# Reading a minibinder's interface with a Mycobacteriales polyketide cyclase/dehydrase

The binder covers an exposed β-strand and a neighboring helical face on its target, a polyketide cyclase/dehydrase from Mycobacteriales. The fourth strand of this 75-residue minibinder pairs with the target strand, while its sheet lies against the helical face.

Target sequence: MFTISETPPKNPFAQAAIVISTKHSFDAPAADVFRALDSDLAWRWLAPTCGVDYLEPADNGAPRGVGMVREMGSVRRPLRWFWRQREVFTGYEANRALAYYASHGSWPLLRLWAENYRLEPTSDTSCTLRWKVAMTPTIVGRLPLHWTEPALRLAFTIGIRPGLRRLTRQLAATH

Starting binder: MYDYDIEVEEDEDYRTYDIDVPGEFDLFFIVDDEDGNFDGTIYVIRDGGRTLDEEEFEEFEEFLEELEEEIEERR

Structure prediction before any mutation:
Amino acid sequence: MFTISETPPKNPFAQAAIVISTKHSFDAPAADVFRALDSDLAWRWLAPTCGVDYLEPADNGAPRGVGMVREMGSVRRPLRWFWRQREVFTGYEANRALAYYASHGSWPLLRLWAENYRLEPTSDTSCTLRWKVAMTPTIVGRLPLHWTEPALRLAFTIGIRPGLRRLTRQLAATH
Amino acid sequence: MYDYDIEVEEDEDYRTYDIDVPGEFDLFFIVDDEDGNFDGTIYVIRDGGRTLDEEEFEEFEEFLEELEEEIEERR
Repeated sequence: MFTISETPPKNPFAQAAIVISTKHSFDAPAADVFRALDSDLAWRWLAPTCGVDYLEPADNGAPRGVGMVREMGSVRRPLRWFWRQREVFTGYEANRALAYYASHGSWPLLRLWAENYRLEPTSDTSCTLRWKVAMTPTIVGRLPLHWTEPALRLAFTIGIRPGLRRLTRQLAATH
Repeated sequence: MYDYDIEVEEDEDYRTYDIDVPGEFDLFFIVDDEDGNFDGTIYVIRDGGRTLDEEEFEEFEEFLEELEEEIEERR
């Protein structure tokens, strides 16, 4: 795997070339949404082959928390060898917030990747998720804006929107 | 405070707001109209990738909040 960041970036959202901020409301408790982001079954809602492996516990020795290391990506071979991202957690508040940066990835395409999640309960059975991504591709500073916008619209259309809709349906099915 | 222009594109399932802040950055919001909630994705593309200091970052975050409120009013 290739190195993206050796140390935690101080404020990735102030330095990234691209920031993606997604807001989505759920008819589900914040704890249920948080489990979709941090559990043995996390991220399986995003795509059929997606999943996570927890590699190291938190700095204080707890199973979850700041300093824990996770790899996200394909969980099935041979794709497991070609699509993986190693994540180091910089923020963790159970059922409310988590944050991490990518230390390593399968490809030398990124100089920065960080994510921040916040869940705000709106009732005992509802919440709002704010999902932020900060990224700096190795070459995006050399591409015109009109090339970047279609790619981001495609990522929304085939990734973000369908993924969040699948999660919404899965959470509704458990009630 | 930033000077900006907003252009709207309507699609069958969602609406896109294109915001141009000359010399600083370009944004677009994709708002899903299906449930009447603001289920939107904001894409911010910052030319040159310069780092904002703390004051600039706070101003930027406030600007995004103002834009979200304005887009909500336009729904």

All structures and binding effects here come from calculation rather than experiment. Each design alters the working design, the best so far, and its swaps are carried forward only if predicted binding improves.

## Design 1: T41V, R46H, R50Q

On the binder's fourth strand, T41 hydrogen-bonds to target T22 and touches F156, while R46 bonds to the target backbone at A14, A16 and A17. Binder loop residue R50 grazes target A14. What do these swaps do together?

Result: The modelled interaction gets weaker. V41 cannot make threonine's hydrogen bond, H46 keeps target A16 and A17 but loses A14, and Q50 has no lasting contact. Binder G40 also loses its backbone bond to target K23, so looser strand pairing may contribute.

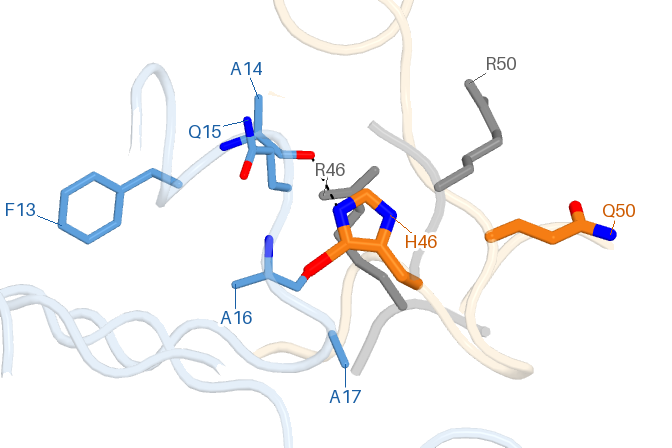
R46H and R50Q near target F13 through A17, with old side chains gray, new ones orange and target residues blue. These views use one predicted model apiece and draw its polar contacts as dashes; the discussion ignores those that don't recur across predictions.

## Design 2: F57W

F57, on the binder's helix, rests against target N11, F13 and A14. How does a larger aromatic side chain fare?

Result: This design is predicted to bind worse. W57 retains only target F13, and hydrogen bonds to target T22 and K23 disappear. The bulky indole may disturb how the binder sits.

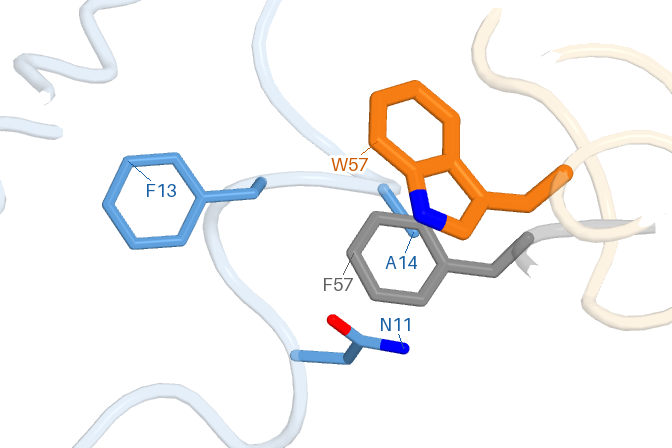
F57W beside target N11, F13 and A14.

## Design 3: E9G, D39E, L52V

The binder's first-strand E9 forms a salt bridge with target R153. In its loops, D39 contacts target H24 and S25, and L52 shares a backbone hydrogen bond with target A14. What follows from changing all three?

Result: The calculation disfavors the combination. G9 loses the bridge, E39 only brushes target K23, and V52 touches target A14 without the backbone bond. Any of these losses could be responsible.

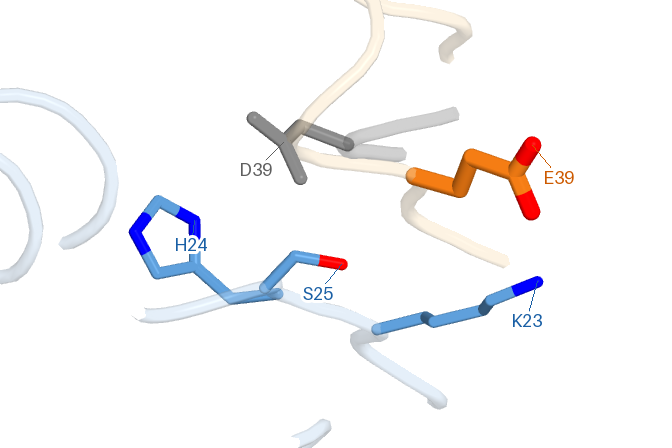
D39E beside target K23, H24 and S25.

## Design 4: E34Y

Binder loop residue E34 pairs its charge with target R165. What happens with a neutral tyrosine?

Result: Predicted binding is about the same. Y34 lies against target R165, perhaps making up for the lost salt bridge, although binder T41 loses its contacts.

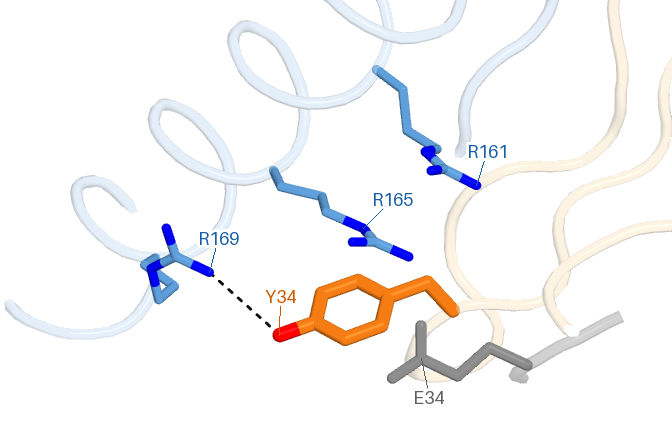
E34Y with target R161, R165 and R169.

## Design 5: F57L

The binder's helical F57 sets its ring against target N11, F13 and A14. How does leucine, also hydrophobic, compare?

Result: The swap is expected to hurt. L57 merely grazes target F13, suggesting that it lacks the reach and flat surface this patch suits.

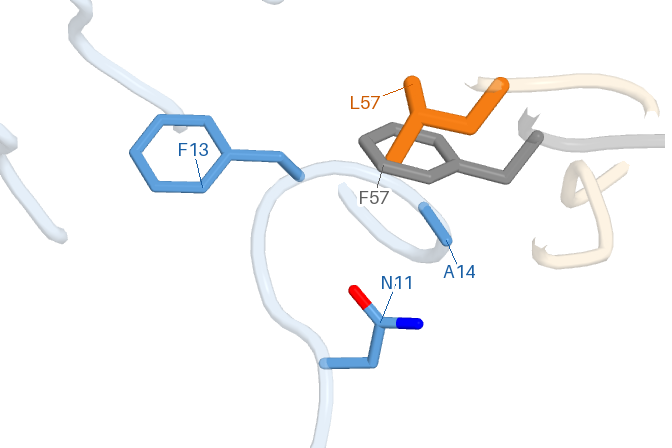
F57L near target N11, F13 and A14.

## Design 6: D39N

Binder D39, in the loop before the fourth strand, touches target H24 and hydrogen-bonds to the backbone of target S25. What does removing its charge do?

Result: The modelled interaction gets stronger, and D39N joins the working design. N39 keeps the same contacts. Elsewhere, binder D26 gains a salt bridge to target R142, while binder Y43 loses its hydrogen bond to target L152. A neutral amide may be cheaper to shield from water, but the local contacts do not explain the gain.

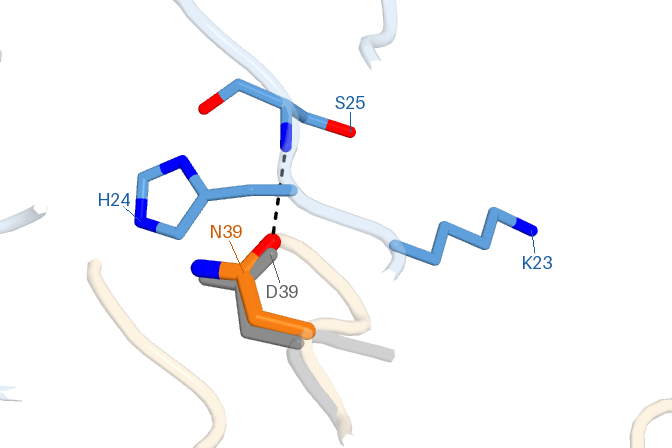
D39N beside target K23, H24 and S25.

## Design 7: L52W

Binder loop residue L52 leans on target A14 and bonds to its backbone. What is tryptophan's effect?

Result: Binding is predicted to be worse. W52 scarcely reaches target A14, and contacts with target N11 and R142 disappear. The large ring probably displaces the loop.

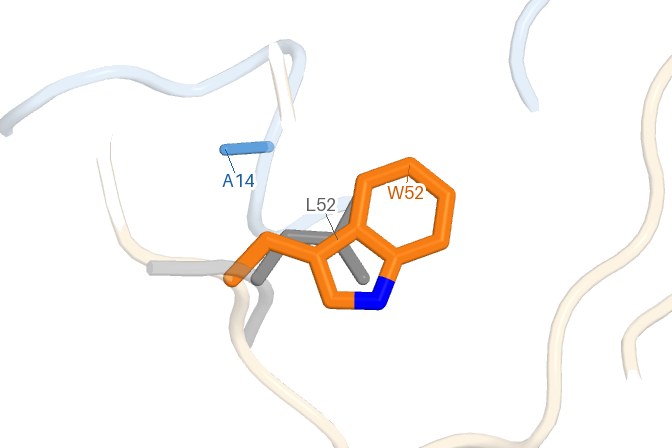
L52W next to target A14.

## Design 8: D53S

Binder loop residue D53 has no consistent target partner. What does serine change?

Result: The modelled interaction is essentially unchanged. S53 also stays clear of the target. Binder D26 loses its contacts with target R142 and L145, suggesting that these are dispensable.

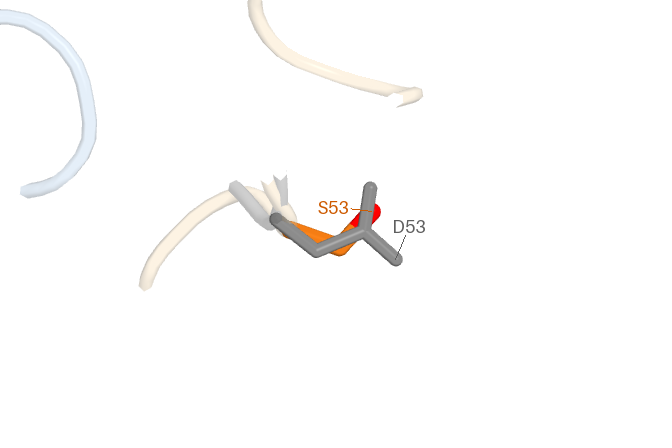
D53S, with no target residue close enough to draw.

## Design 9: F57Y

Binder F57 still meets target N11, F13 and A14 from the helix. What comes of adding a hydroxyl?

Result: The calculation has no clear preference, so F57 stays. Y57 keeps target F13 and A14, which neither tryptophan nor leucine manages. A six-membered aromatic ring appears to fit best.

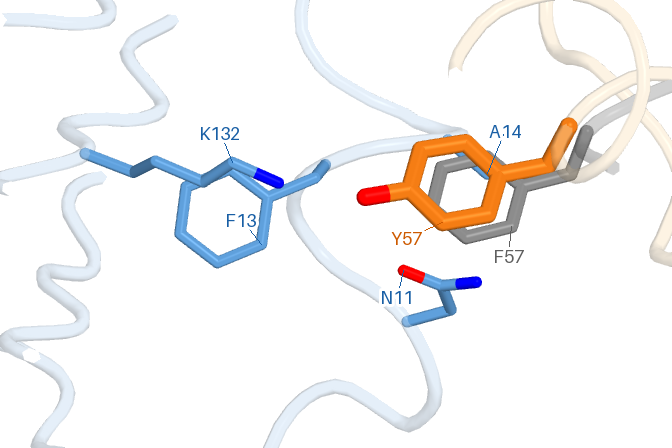
F57Y with target N11, F13, A14 and K132.

## Design 10: I30F, E34R, E61N

The binder's third-strand I30 touches target F156. Its loop E34 and helical E61 form salt bridges with target R165 and K132, respectively. How does this combination fare?

Result: It is predicted to bind worse. F30 contacts target R153 and F156, but R34 brings positive charge near target R161, and N61 loses its partner. Poorer charge matching is plausible, though no swap is isolated.

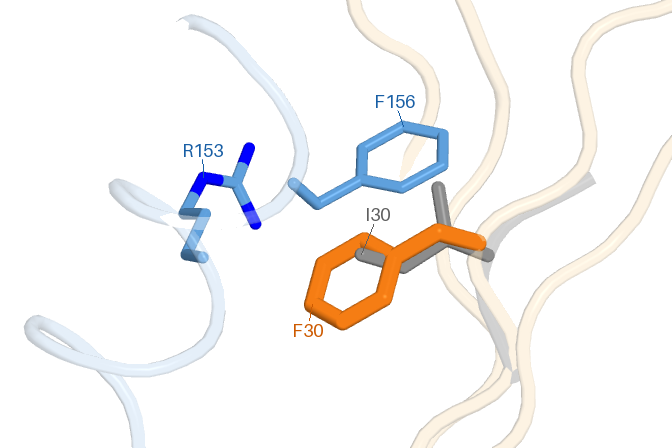
I30F beside target R153 and F156.

## Design 11: F28Y

F28, on the binder's third strand, lies across target E149, L152 and R153. What does a hydroxyl do here?

Result: The swap is disfavored by the calculation. Y28 keeps target E149 and L152 but loses R153, as does binder D18. The hydroxyl may unsettle the arrangement around that arginine.

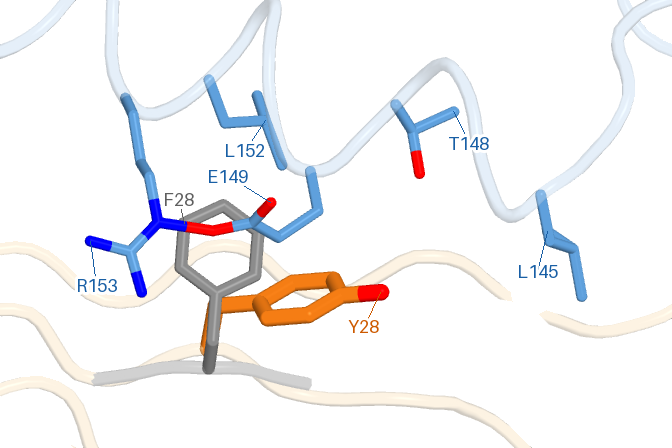
F28Y with target L145, T148, E149, L152 and R153.

## Design 12: G40Y, Y43F, R46P

Along the binder's fourth strand, G40 pairs with the backbone of target K23, Y43 touches target I20 and L152, and R46 bonds to the target backbone at F13, A16 and A17. What is the net effect of these swaps?

Result: This design is predicted to bind better, and all three swaps enter the working design. Y40 keeps the backbone bond, lies against target K23 and hydrogen-bonds to target R130. F43 adds target F156 and I160 to its contacts, while P46 only skims target A16 and A17. Broader hydrophobic contact may outweigh the lost hydrogen bonds, but no single swap can be credited.

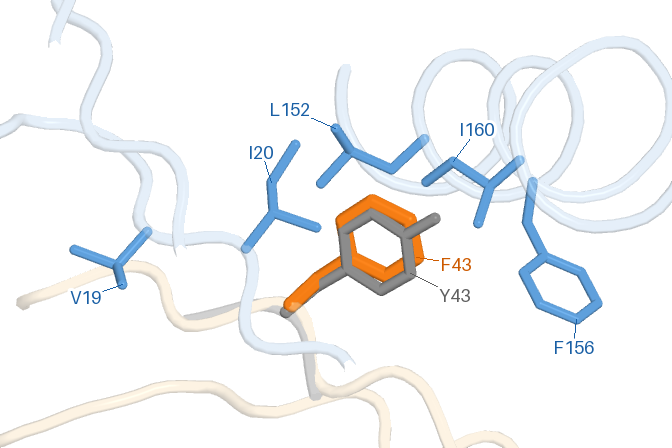
Y43F among target V19, I20, L152, F156 and I160.

## Design 13: D18G, D26N, E68K

In the binder's sheet, D18 bridges to target R153 while near the like-charged target E149, and D26 touches target L145. The binder's helical E68 pairs with target R130. What happens when these acids are replaced?

Result: Predicted binding is far worse. No reliable binding position emerges, so new contacts cannot be read. Lysine might repel target R130, and glycine might destabilize the sheet.

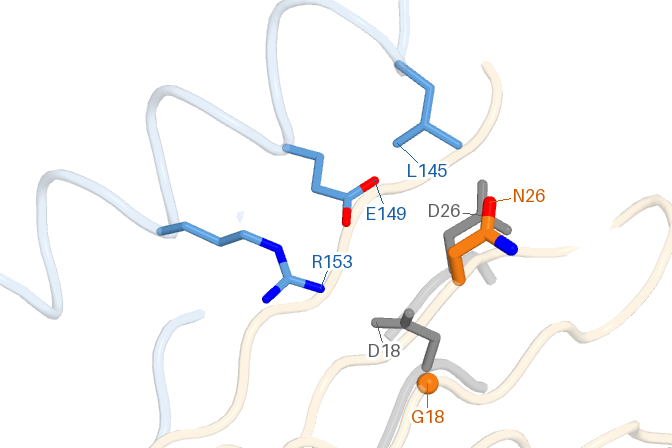
D18G and D26N near target L145, E149 and R153, with the variant laid onto the earlier design's pose.

## Design 14: E34D

Binder loop residue E34 now hydrogen-bonds to target H24. How does a shorter acid compare?

Result: The swap is expected to make little difference and is not kept. D34 gains a salt bridge to target R165 as binder D32 loses its own, possibly an even trade.

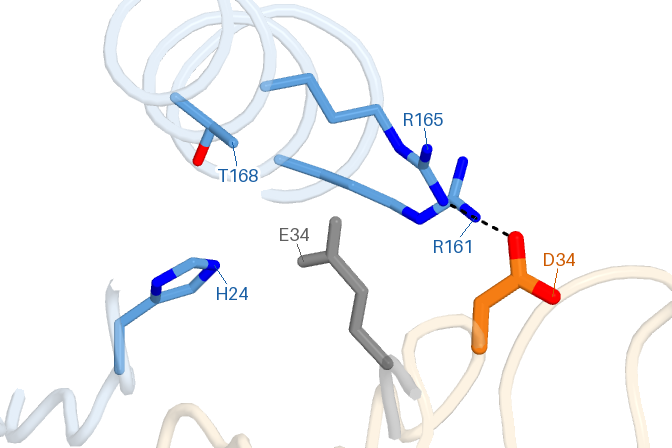
E34D with target H24, R161, R165 and T168.

## Design 15: D13Q, I45L, E68W

The binder's loop D13 touches target R161, its fourth-strand I45 meets target L152, and its helical E68 bridges to target R130. What do these swaps bring?

Result: The modelled interaction gets much weaker, and the binder shifts position. Q13 and W68 have no stable partners, while L45 now meets target Q15 and A17. Lost charge pairing or leucine's lower strand preference could contribute.

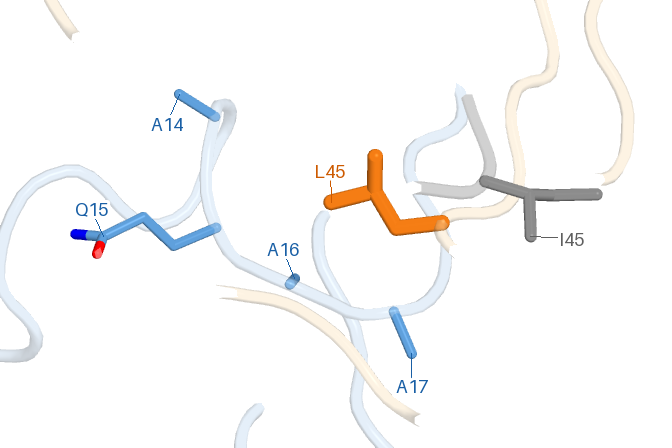
I45L near target A14 through A17, with the old binder laid onto the new pose.

## Design 16: E9K, E34A, E61D

The binder's first-strand E9 pairs with target R153, its loop E34 bonds to target H24, and its helical E61 pairs with target K132. What follows from replacing these glutamates?

Result: The calculation strongly disfavors this design. D61 keeps its salt bridge, but K9 and A34 lose their partners. Charge reversal beside target R153 is a plausible cause, though it is not tested alone.

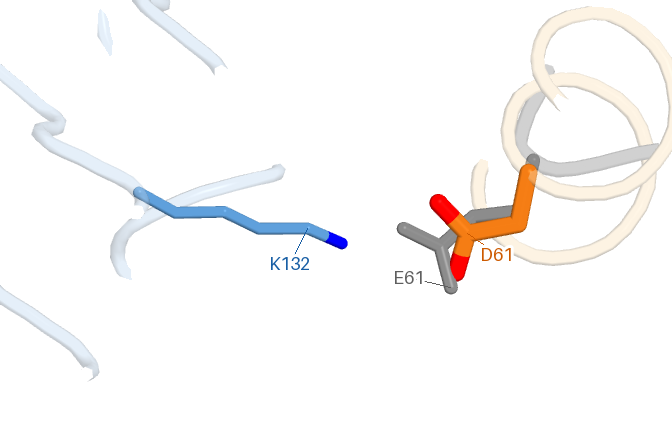
E61D beside target K132.

## What this target wants from a binder

Design 12 is the overall best. It carries D39N, G40Y, Y43F and R46P and is predicted to bind far better than the start.

Final binder: MYDYDIEVEEDEDYRTYDIDVPGEFDLFFIVDDEDGNFNYTIFVIPDGGRTLDEEEFEEFEEFLEELEEEIEERR

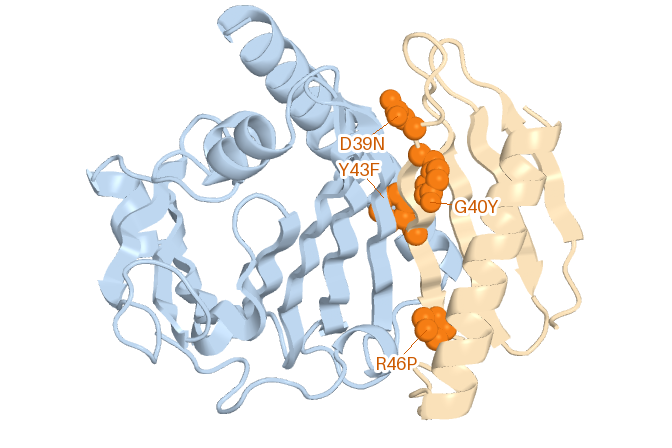
The whole final complex, with the target pale blue, the binder pale orange and side chains that differ from the start as orange spheres.

The predictions favor backbone pairing of binder positions 40, 42 and 44 with target K23, S21 and V19. Alongside, hydrophobic binder residues F28, I30, F43 and I45 cover the patch formed by target I20, L145, L152, F156 and I160. Asparagine is favored at binder position 39, whereas Y40, F43 and P46 are supported only as a set. Binder position 57 suits phenylalanine or tyrosine, and 52 suits leucine.

Around this core, the predictions favor acids facing the target's basic residues: binder E9 and D18 at R153, binder D32 at R161 and R165, binder E61 at K132, and binder E68 at R130. That evidence rests on modelled contacts and combined swaps. Binder position 34 tolerates tyrosine or aspartate, and 53 tolerates serine.

In the binder, the calculations argue against tryptophan at 52 or 57, leucine at 57 and tyrosine at 28. Less certainly, they also argue against positive charges at 9, 34 or 68, which face the target's arginines.